How does a binder get a hold on a surface where oily side chains lie among charged ones? Covering the first kind releases water favorably, while burying the second is costly unless a polar partner takes water's place. That is the problem posed by the addiction module toxin RelE from Methanobrevibacter, approached here with a nanobody. Every structure and outcome below is a computed prediction, untested by experiment.

The target sequence: MKKYKIQIIRKYKNYLDDLKKSNLSLQNQLCDKIKEIQKNPYKSKFKTIKNTDGCRRARSGDYRIIYFVERETIFITKIDLRKNIYKSNSNVKNFNNNIT

The starting nanobody: EVQVVESGGGLVQPGGSLRLSCAASGFTFGDIEFNMGWYRQAPGNQHERVAIILSDGSTHYPDSVKGRFTISRDNAKNTGYLQMNSLKSEDTAVYYCAAKVFGDYVYTYWGQGTQVTVSS

The predicted pose of the binder on its target:
């Protein structure tokens, strides 16, 4: 039986810890999705993200959770609001370094 | 723009030691989380990972180098290291460092490689 360790990047570990105080229902929702990822990080509903060397995404309500697997550890690297109706595109070109 | 650059390769006798360096630019150790690994490729062989240090500081090595190679990093110098001791002729290869940087997006950045030759 393959057992995965979860490691959450410090920024998002702090975010989840803060949710215990401010929105326990959301904290439980996100943690439950992380447990689902831990059981099988390769389920087909957890879509791969192209050009990210094995990163995948899972949906949890209005949120997405970005992770990848290295050895027997799942690294949770981002927890993000899926919907952003008014978010302007502020991306810088550093993600396109391989094009220049 | 993120780059990693290897140095410290060279010619060494069996039983000798070398320390490889992986100087990083475009991100700062301590400010952003990353995994860093060292890989090697000898002619006619596939790439082999010989060391990895994870963002939590834990390290992992294959049996072929365990006890002889040590990966580390120095936040003050923005540099990762591979200490190679008790070198054998089988360790002869081009060594590459790679950093998987956990920014707004996760990317792996590879160095150019540095030659290590173990020969009497």
């Amino acid at each position: 039986m393959k057992k995965y360790k979860i490691q959450i990047i410090r920024k998002y570990k702090n975010y989840l810890d803060d949710l215990k105080k401010s929105n326990l229902s959301l904290q439980n929702q996100l943690c439950d999705k992380i447990k689902e990822i831990q059981k099988n990080p390769y389920k087909s509903k957890f879509k791969t993200i192209k050009n990210t060397d094995g990163c995948r995404r899972a949906r949890s309500g209005d949120y997405r959770i970005i992770y990848f697997v290295e050895r027997e550890t799942i690294f949770i690297t981002k927890i993000d609001l899926r919907k952003n109706i008014y978010k302007s595109n502020s991306n810088v070109k550093n993600f396109n370094n391989n094009i220049t | 723009e993120v780059q990693v650059v290897e140095s410290g390769g060279g010619l060494v006798q069996p039983g000798g030691s070398l320390r490889l360096s992986c100087a990083a630019s475009g991100f700062t150790f301590g400010d952003i989380e990353f995994n860093m690994g060292w890989y090697r490729q000898a002619p006619g062989n596939q790439h082999e990972r010989v060391a990895i240090i994870l963002s939590d500081g834990s390290t992992h090595y294959p049996d072929s180098v365990k006890g002889r190679f040590t990966i580390s990093r120095d936040n003050a110098k923005n540099t990762g290291y591979l200490q190679m001791n008790s070198l054998k002729s089988e360790d002869t290869a081009v060594y590459y460092c790679a950093a998987k940087v956990f920014g707004d997006y996760v990317y792996t950045y590879w160095g150019q490689g540095t030659q290590v030759t173990v020969s009497s």

Numbering runs sequentially along each chain, without an antibody scheme. Each variant makes swaps in the template, the best binder so far.

The starting binder has no reliable pose, so its Asn35 in CDR1 and Ile52 in CDR2 have no assignable partners. Do N35D and I52Y render it less effective at binding in the prediction? Yes, less effective. The variant also lacks a reliable pose, so contacts cannot explain the loss.

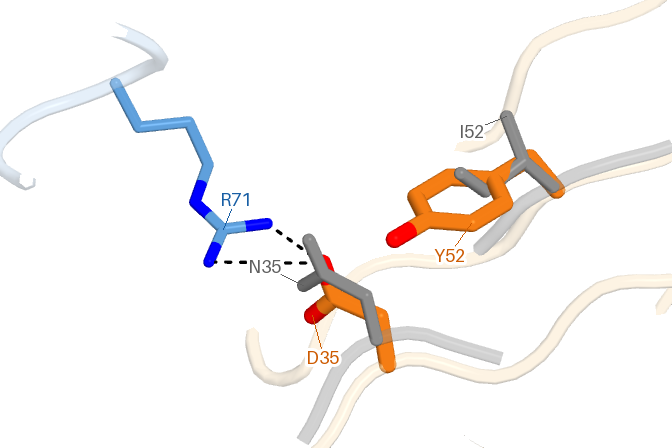
N35D and I52Y near target Arg71, with the old binder laid onto the new pose, old side chains gray, new ones orange and target residues blue. Dashes in these pictures mark polar contacts in a single prediction; the text follows the consensus of the predictions, so the two can differ.

Binder Gly103 and Tyr107, in CDR3, likewise have no known partners. Could G103V and Y107K cost some predicted grip? No, the grip tightens, and this variant becomes the template. A pose emerges in which Val103 grazes target Ile9 and Lys107 brushes target Asp53. Such light contacts explain little, though replacing a flexible glycine may steady the loop.

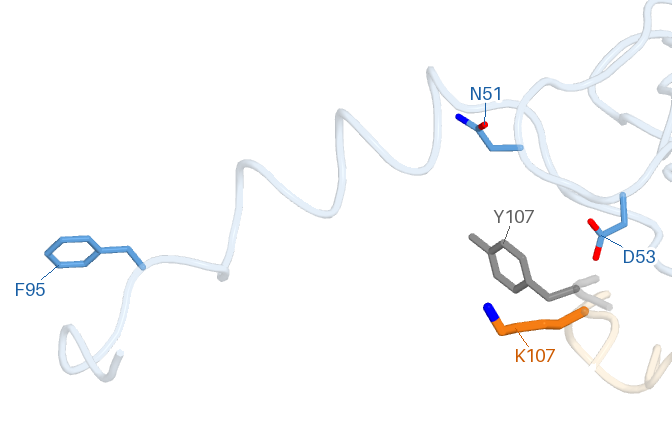
Y107K with target Asn51, Asp53 and Phe95.

In CDR3, Phe102 rests against target Ile9, Phe68, Phe75 and Thr77, and Val106 against target Cys55, Phe68 and Thr77. Suppose someone swaps in F102L and V106P. Is that an upgrade? Yes, a large predicted upgrade, and both swaps are kept. Leu102 retains target Phe68 and Phe75, and Pro106 retains target Phe68 and Thr77. Binder Asp104 gains a backbone hydrogen bond to target Thr77, plus packing and a salt bridge with target Lys78. Together, the smaller leucine and rigid proline may seat the loop better along the target's strand.

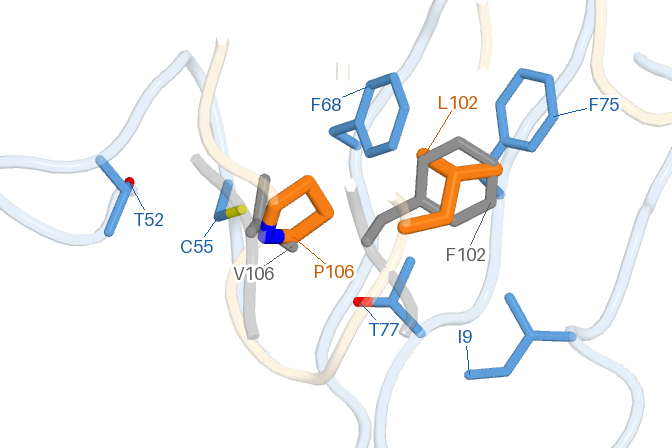
F102L and V106P among target Ile9, Cys55, Phe68, Phe75 and Thr77.

Binder Asn35 now touches target Phe75, and Tyr105 in CDR3 lies against target Ile66 and Lys78. Do N35Y and Y105D make the binder less effective? Yes, it is predicted to be far less effective, and cannot be placed reliably. Aspartate may suit the oily isoleucine poorly, or the new tyrosine may crowd the interface.

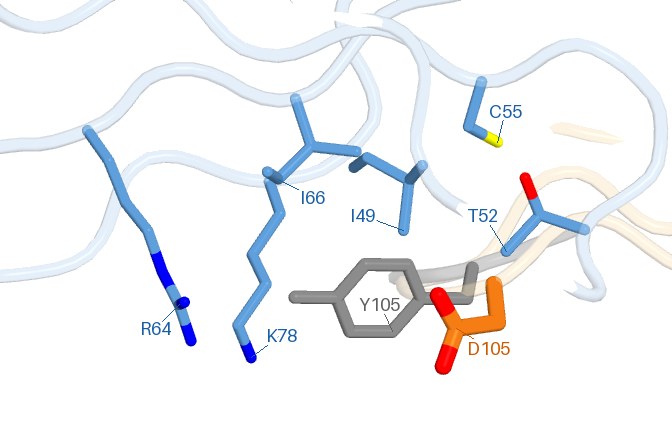
Y105D laid onto the template's pose, near target Ile49, Arg64, Ile66 and Lys78.

Leu54 in CDR2 touches target Phe75, and binder Leu102 touches target Phe68 and Phe75. Could L54T and L102F cost some grip? Yes, the modelled grip loosens greatly. Thr54 still meets target Phe75, Phe102 adds target Ile9 and Thr77, and binder Tyr105 and Pro106 reach target Thr52 and Cys55, respectively. However, binder Asn35 leaves target Phe75, Ser55 loses its hydrogen bond to target Gln7, and Asp56 its salt bridge to target Lys5. The extra CDR3 packing seems to come at CDR2's expense.

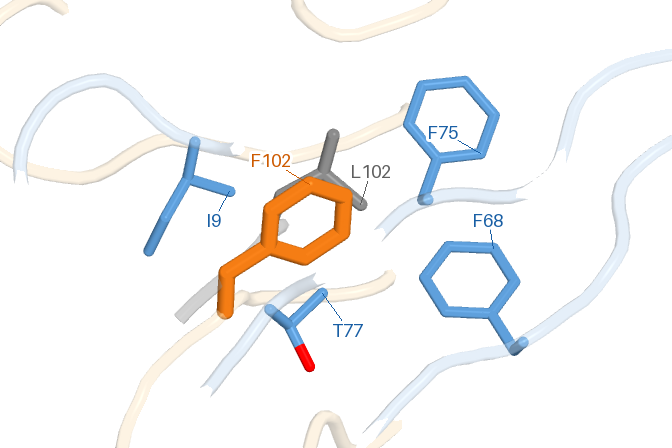
L102F with target Ile9, Phe68, Phe75 and Thr77.

His60 in CDR2 leans on target Arg71, while Lys100 in CDR3 lies against target Phe68 and hydrogen-bonds to the backbone of target Asp53. Would H60T with K100D be an upgrade? No, a steep predicted downgrade, with no dependable pose. Aspartate has neither lysine's reach nor its hydrogen-bond donor, a plausible cause, though the threonine may contribute.

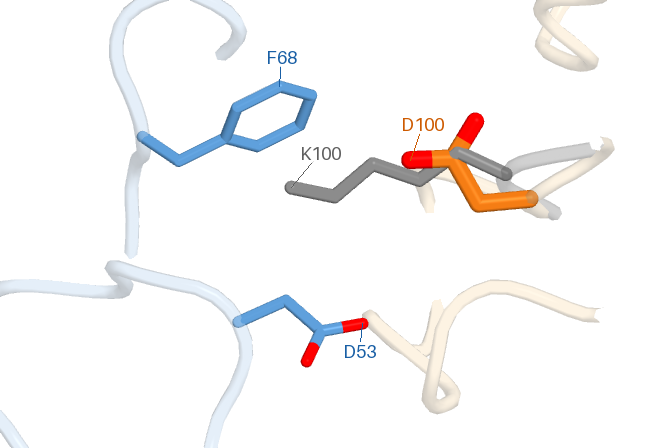
K100D laid onto the template's pose, beside target Asp53 and Phe68.

In CDR1, Asp31 grazes target Arg10, while Glu33 contacts target Ile9 and Arg10 and hydrogen-bonds to that arginine's backbone. Do D31F and E33V render the binder less effective? Yes, computed binding falls sharply, and the pose becomes uncertain. Two oily side chains probably suit this basic spot poorly, and valine's cannot accept a hydrogen bond.

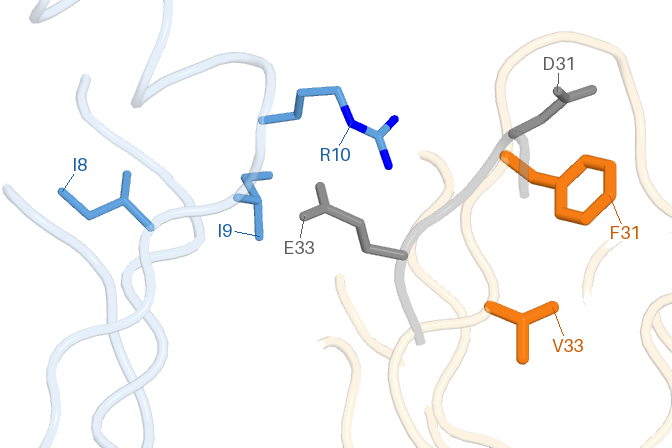
E33V and D31F laid onto the template's pose, by target Ile8, Ile9 and Arg10.

Binder Tyr105 touches target Ile66 and Lys78, and Thr108 in CDR3 hydrogen-bonds to target Asp53 through both backbone and side chain. Could Y105I and T108G weaken the grip? Yes, the predicted grip is much looser. Ile105 meets target Thr52 and Ile66, and binder Pro106 gains target Cys55, but Gly108 makes no lasting contact. Losing the hydrogen bonds, the ring or both may be responsible.

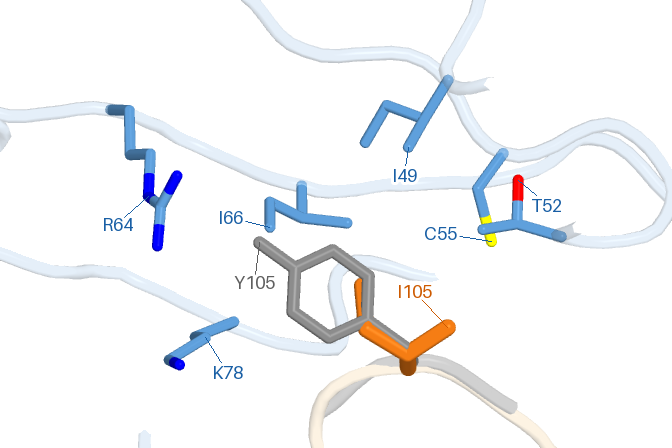
Y105I with target Thr52, Cys55, Ile66 and Lys78.

Suppose L54R and K100H replace the leucine on target Phe75 and the lysine spanning target Asp53 and Phe68. Is that an upgrade? No, a large computed downgrade, leaving no trustworthy pose. Arginine brings charge to an oily contact and histidine is shorter than lysine, so either could be the cause.

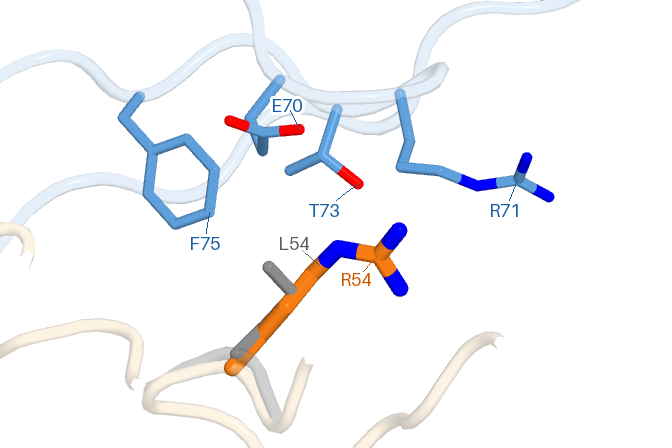
L54R laid onto the template's pose, near target Glu70, Arg71, Thr73 and Phe75.

Does H60F alone, replacing the histidine against target Arg71, make the binder less effective? No, it is predicted to be about equally effective, and the template stays. Phe60 leans on the same arginine, suggesting that either flat ring serves.

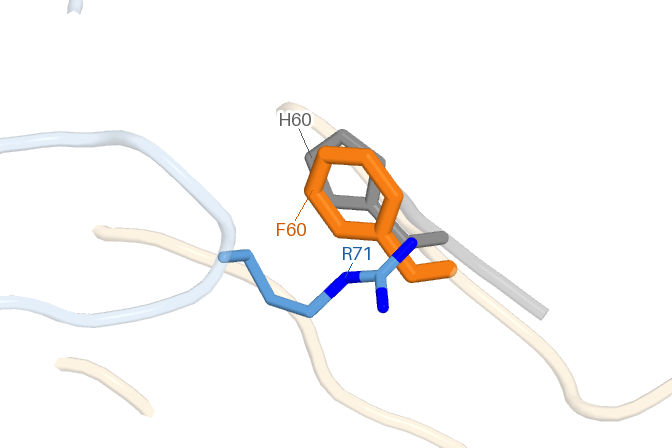
H60F beside target Arg71.

Could Y105F, which removes only the hydroxyl from the ring touching target Ile66 and Lys78, cost some grip? No, the modelled grip tightens, and the swap joins the template. Phe105 nestles against target Thr52, Ile66 and Tyr86. Binder Leu102 and Val103 gain packing with target Ile9, Pro106 gains target Cys55, and framework Arg49 no longer sits close to the like charge of target Arg71. Binder Asn35 loses target Phe75, and Asp104 its salt bridge to target Lys78. Without a hydroxyl to satisfy, the ring probably settles more easily into this largely nonpolar patch.

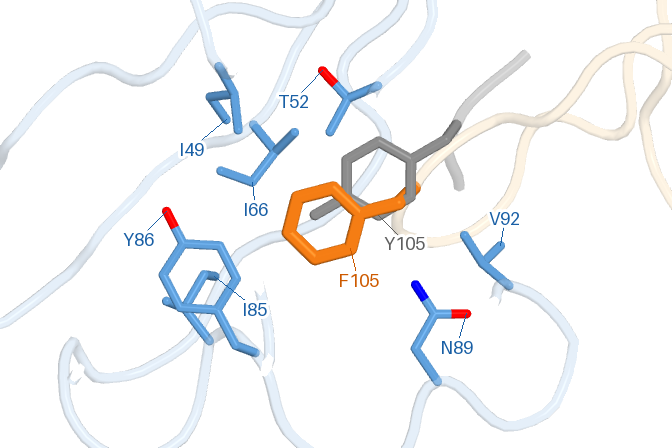
Y105F among target Ile49, Thr52, Ile66, Ile85 and Tyr86.

Binder Glu33 holds target Ile9 and Arg10, and binder Val103 shares that isoleucine. Would swapping in E33Q and V103N be an upgrade? No, a major predicted downgrade. Gln33 keeps glutamate's contacts, but Asn103 only brushes target Thr77. Despite gains elsewhere, binder Asp104 loses its backbone pairing with that threonine, and binder Phe105 and Pro106 lose some packing. This hints that a polar residue at 103 unsettles CDR3, though the lost charge at 33 may also matter.

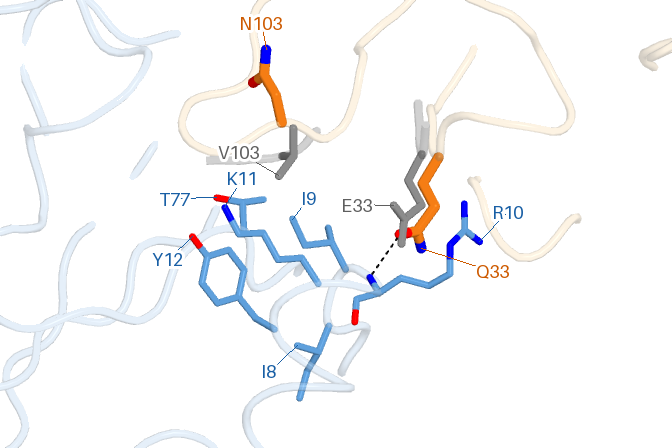
E33Q and V103N with target Ile9, Arg10, Tyr12 and Thr77.

Binder His60 now hydrogen-bonds to target Arg71 as well as touching it, and Phe105 meets target Thr52, Ile66 and Tyr86. Do H60D and F105V render the binder less effective? Yes, less effective in the prediction. Asp60 forms a salt bridge with the arginine, but Val105 keeps only target Thr52. The charge pair apparently cannot repay the lost ring contacts.

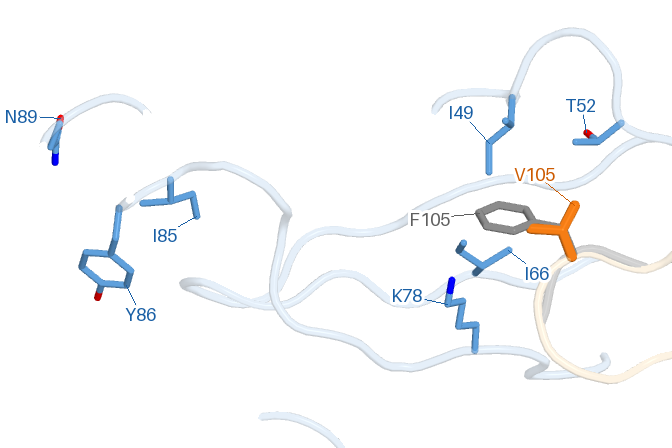
F105V near target Thr52, Ile66 and Tyr86.

Binder Leu102 sits on target Ile9, Phe68 and Phe75, with Phe105 on target Thr52, Ile66 and Tyr86. Could L102F and F105Y cost some grip? Yes, the computed grip loosens greatly. Phe102 adds target Thr77, while Tyr105 touches target Ile49, Thr52 and Ile66 and hydrogen-bonds to target Arg64. The pose shifts, costing packing with target Arg10 and Ile9 at binder Glu33 and Val103, and binder Asp104's hydrogen bond to target Tyr12. Since F105Y only undoes a moderate gain, bulk at 102 probably deepens the loss.

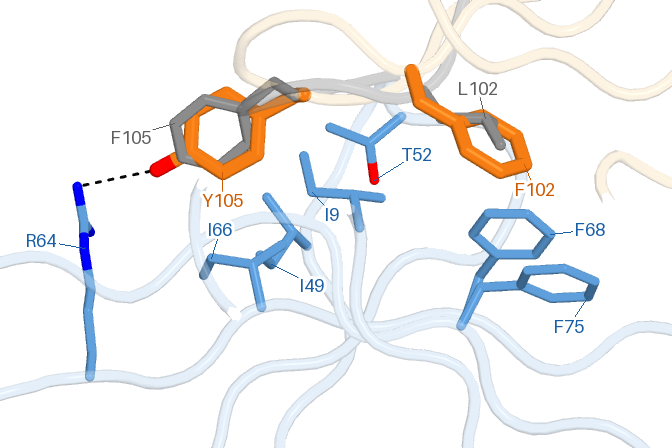
F105Y and L102F among target Ile9, Arg64, Ile66, Phe68 and Phe75.

Suppose E33D shortens the side chain that touches target Ile9 and bonds to target Arg10's backbone, while F105Y alters the ring on target Thr52, Ile66 and Tyr86. Is that an upgrade? No, a large predicted downgrade. Asp33 trades its contacts for a salt bridge to that arginine, and Tyr105 returns to target Ile66 and Lys78. Binder Asp104 regains its salt bridge but loses its backbone pairing, and CDR3 leaves target Ile9. Beyond the hydroxyl's cost, reach at 33 seems to matter more than charge alone.

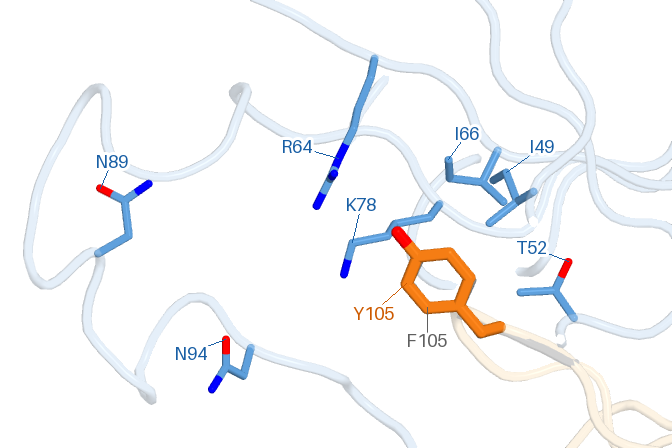
F105Y with target Thr52, Arg64, Ile66 and Lys78.

With binder His60 bonded to target Arg71 and Leu102 on target Ile9, Phe68 and Phe75, do H60W and L102Y make binding less effective? Yes, far less effective as modelled. Trp60 touches the arginine without the hydrogen bond, Tyr102 exchanges target Ile9 for Thr77, and binder Pro106 loses that threonine. A ring at 102 may again crowd the loop, though tryptophan's share is unknown.

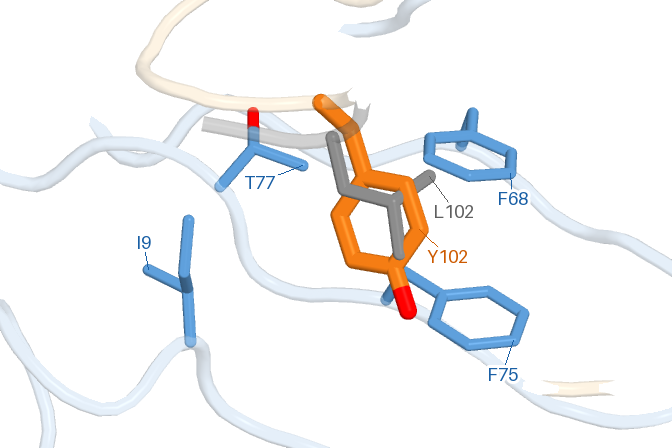
L102Y with target Ile9, Phe68, Phe75 and Thr77.

The best design overall carries F102L, G103V, Y105F, V106P and Y107K. It has a confidently modelled interface and is predicted to bind far better than the start.

Its sequence: EVQVVESGGGLVQPGGSLRLSCAASGFTFGDIEFNMGWYRQAPGNQHERVAIILSDGSTHYPDSVKGRFTISRDNAKNTGYLQMNSLKSEDTAVYYCAAKVLVDFPKTYWGQGTQVTVSS

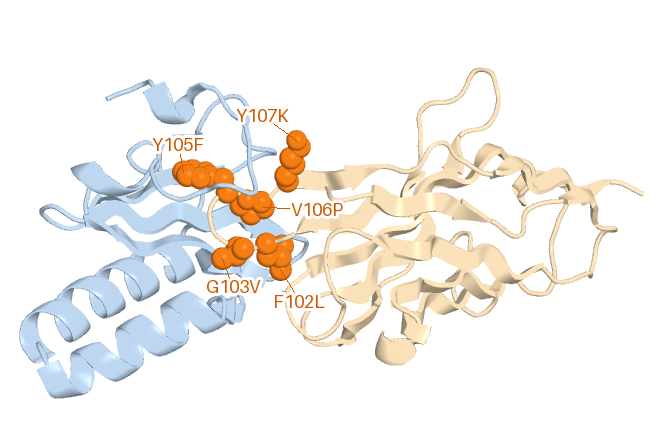
The whole final complex, with the target pale blue, the binder pale orange and side chains that differ from the start as orange spheres.

The predictions favor a CDR3 that fits closely over the target's oily strand residues. That means leucine at 102 on target Ile9, Phe68 and Phe75, valine at 103 on target Ile9, phenylalanine at 105 on target Thr52, Ile66 and Tyr86, and proline at 106 on target Cys55, Phe68 and Thr77. Of these, only the preference at 105 is isolated by a single swap.

Around that core, they favor polar groups that reach their partners. Binder Glu33 and Lys100 bond to the target's backbone, Asp104 to target Tyr12 and Thr77, and Thr108 to target Asp53. In CDR2, Leu54 covers target Phe75, Ser55 and Asp56 pair with target Gln7 and Lys5, and position 60 accepts histidine or phenylalanine. Framework Arg49 pairs with target Glu70. Judging mostly from paired swaps, the predictions disfavor aromatic bulk at 102, a hydroxyl or a missing ring at 105, shorter side chains at 33, 100 and 108, and salt bridges gained at the expense of packing and backbone hydrogen bonds.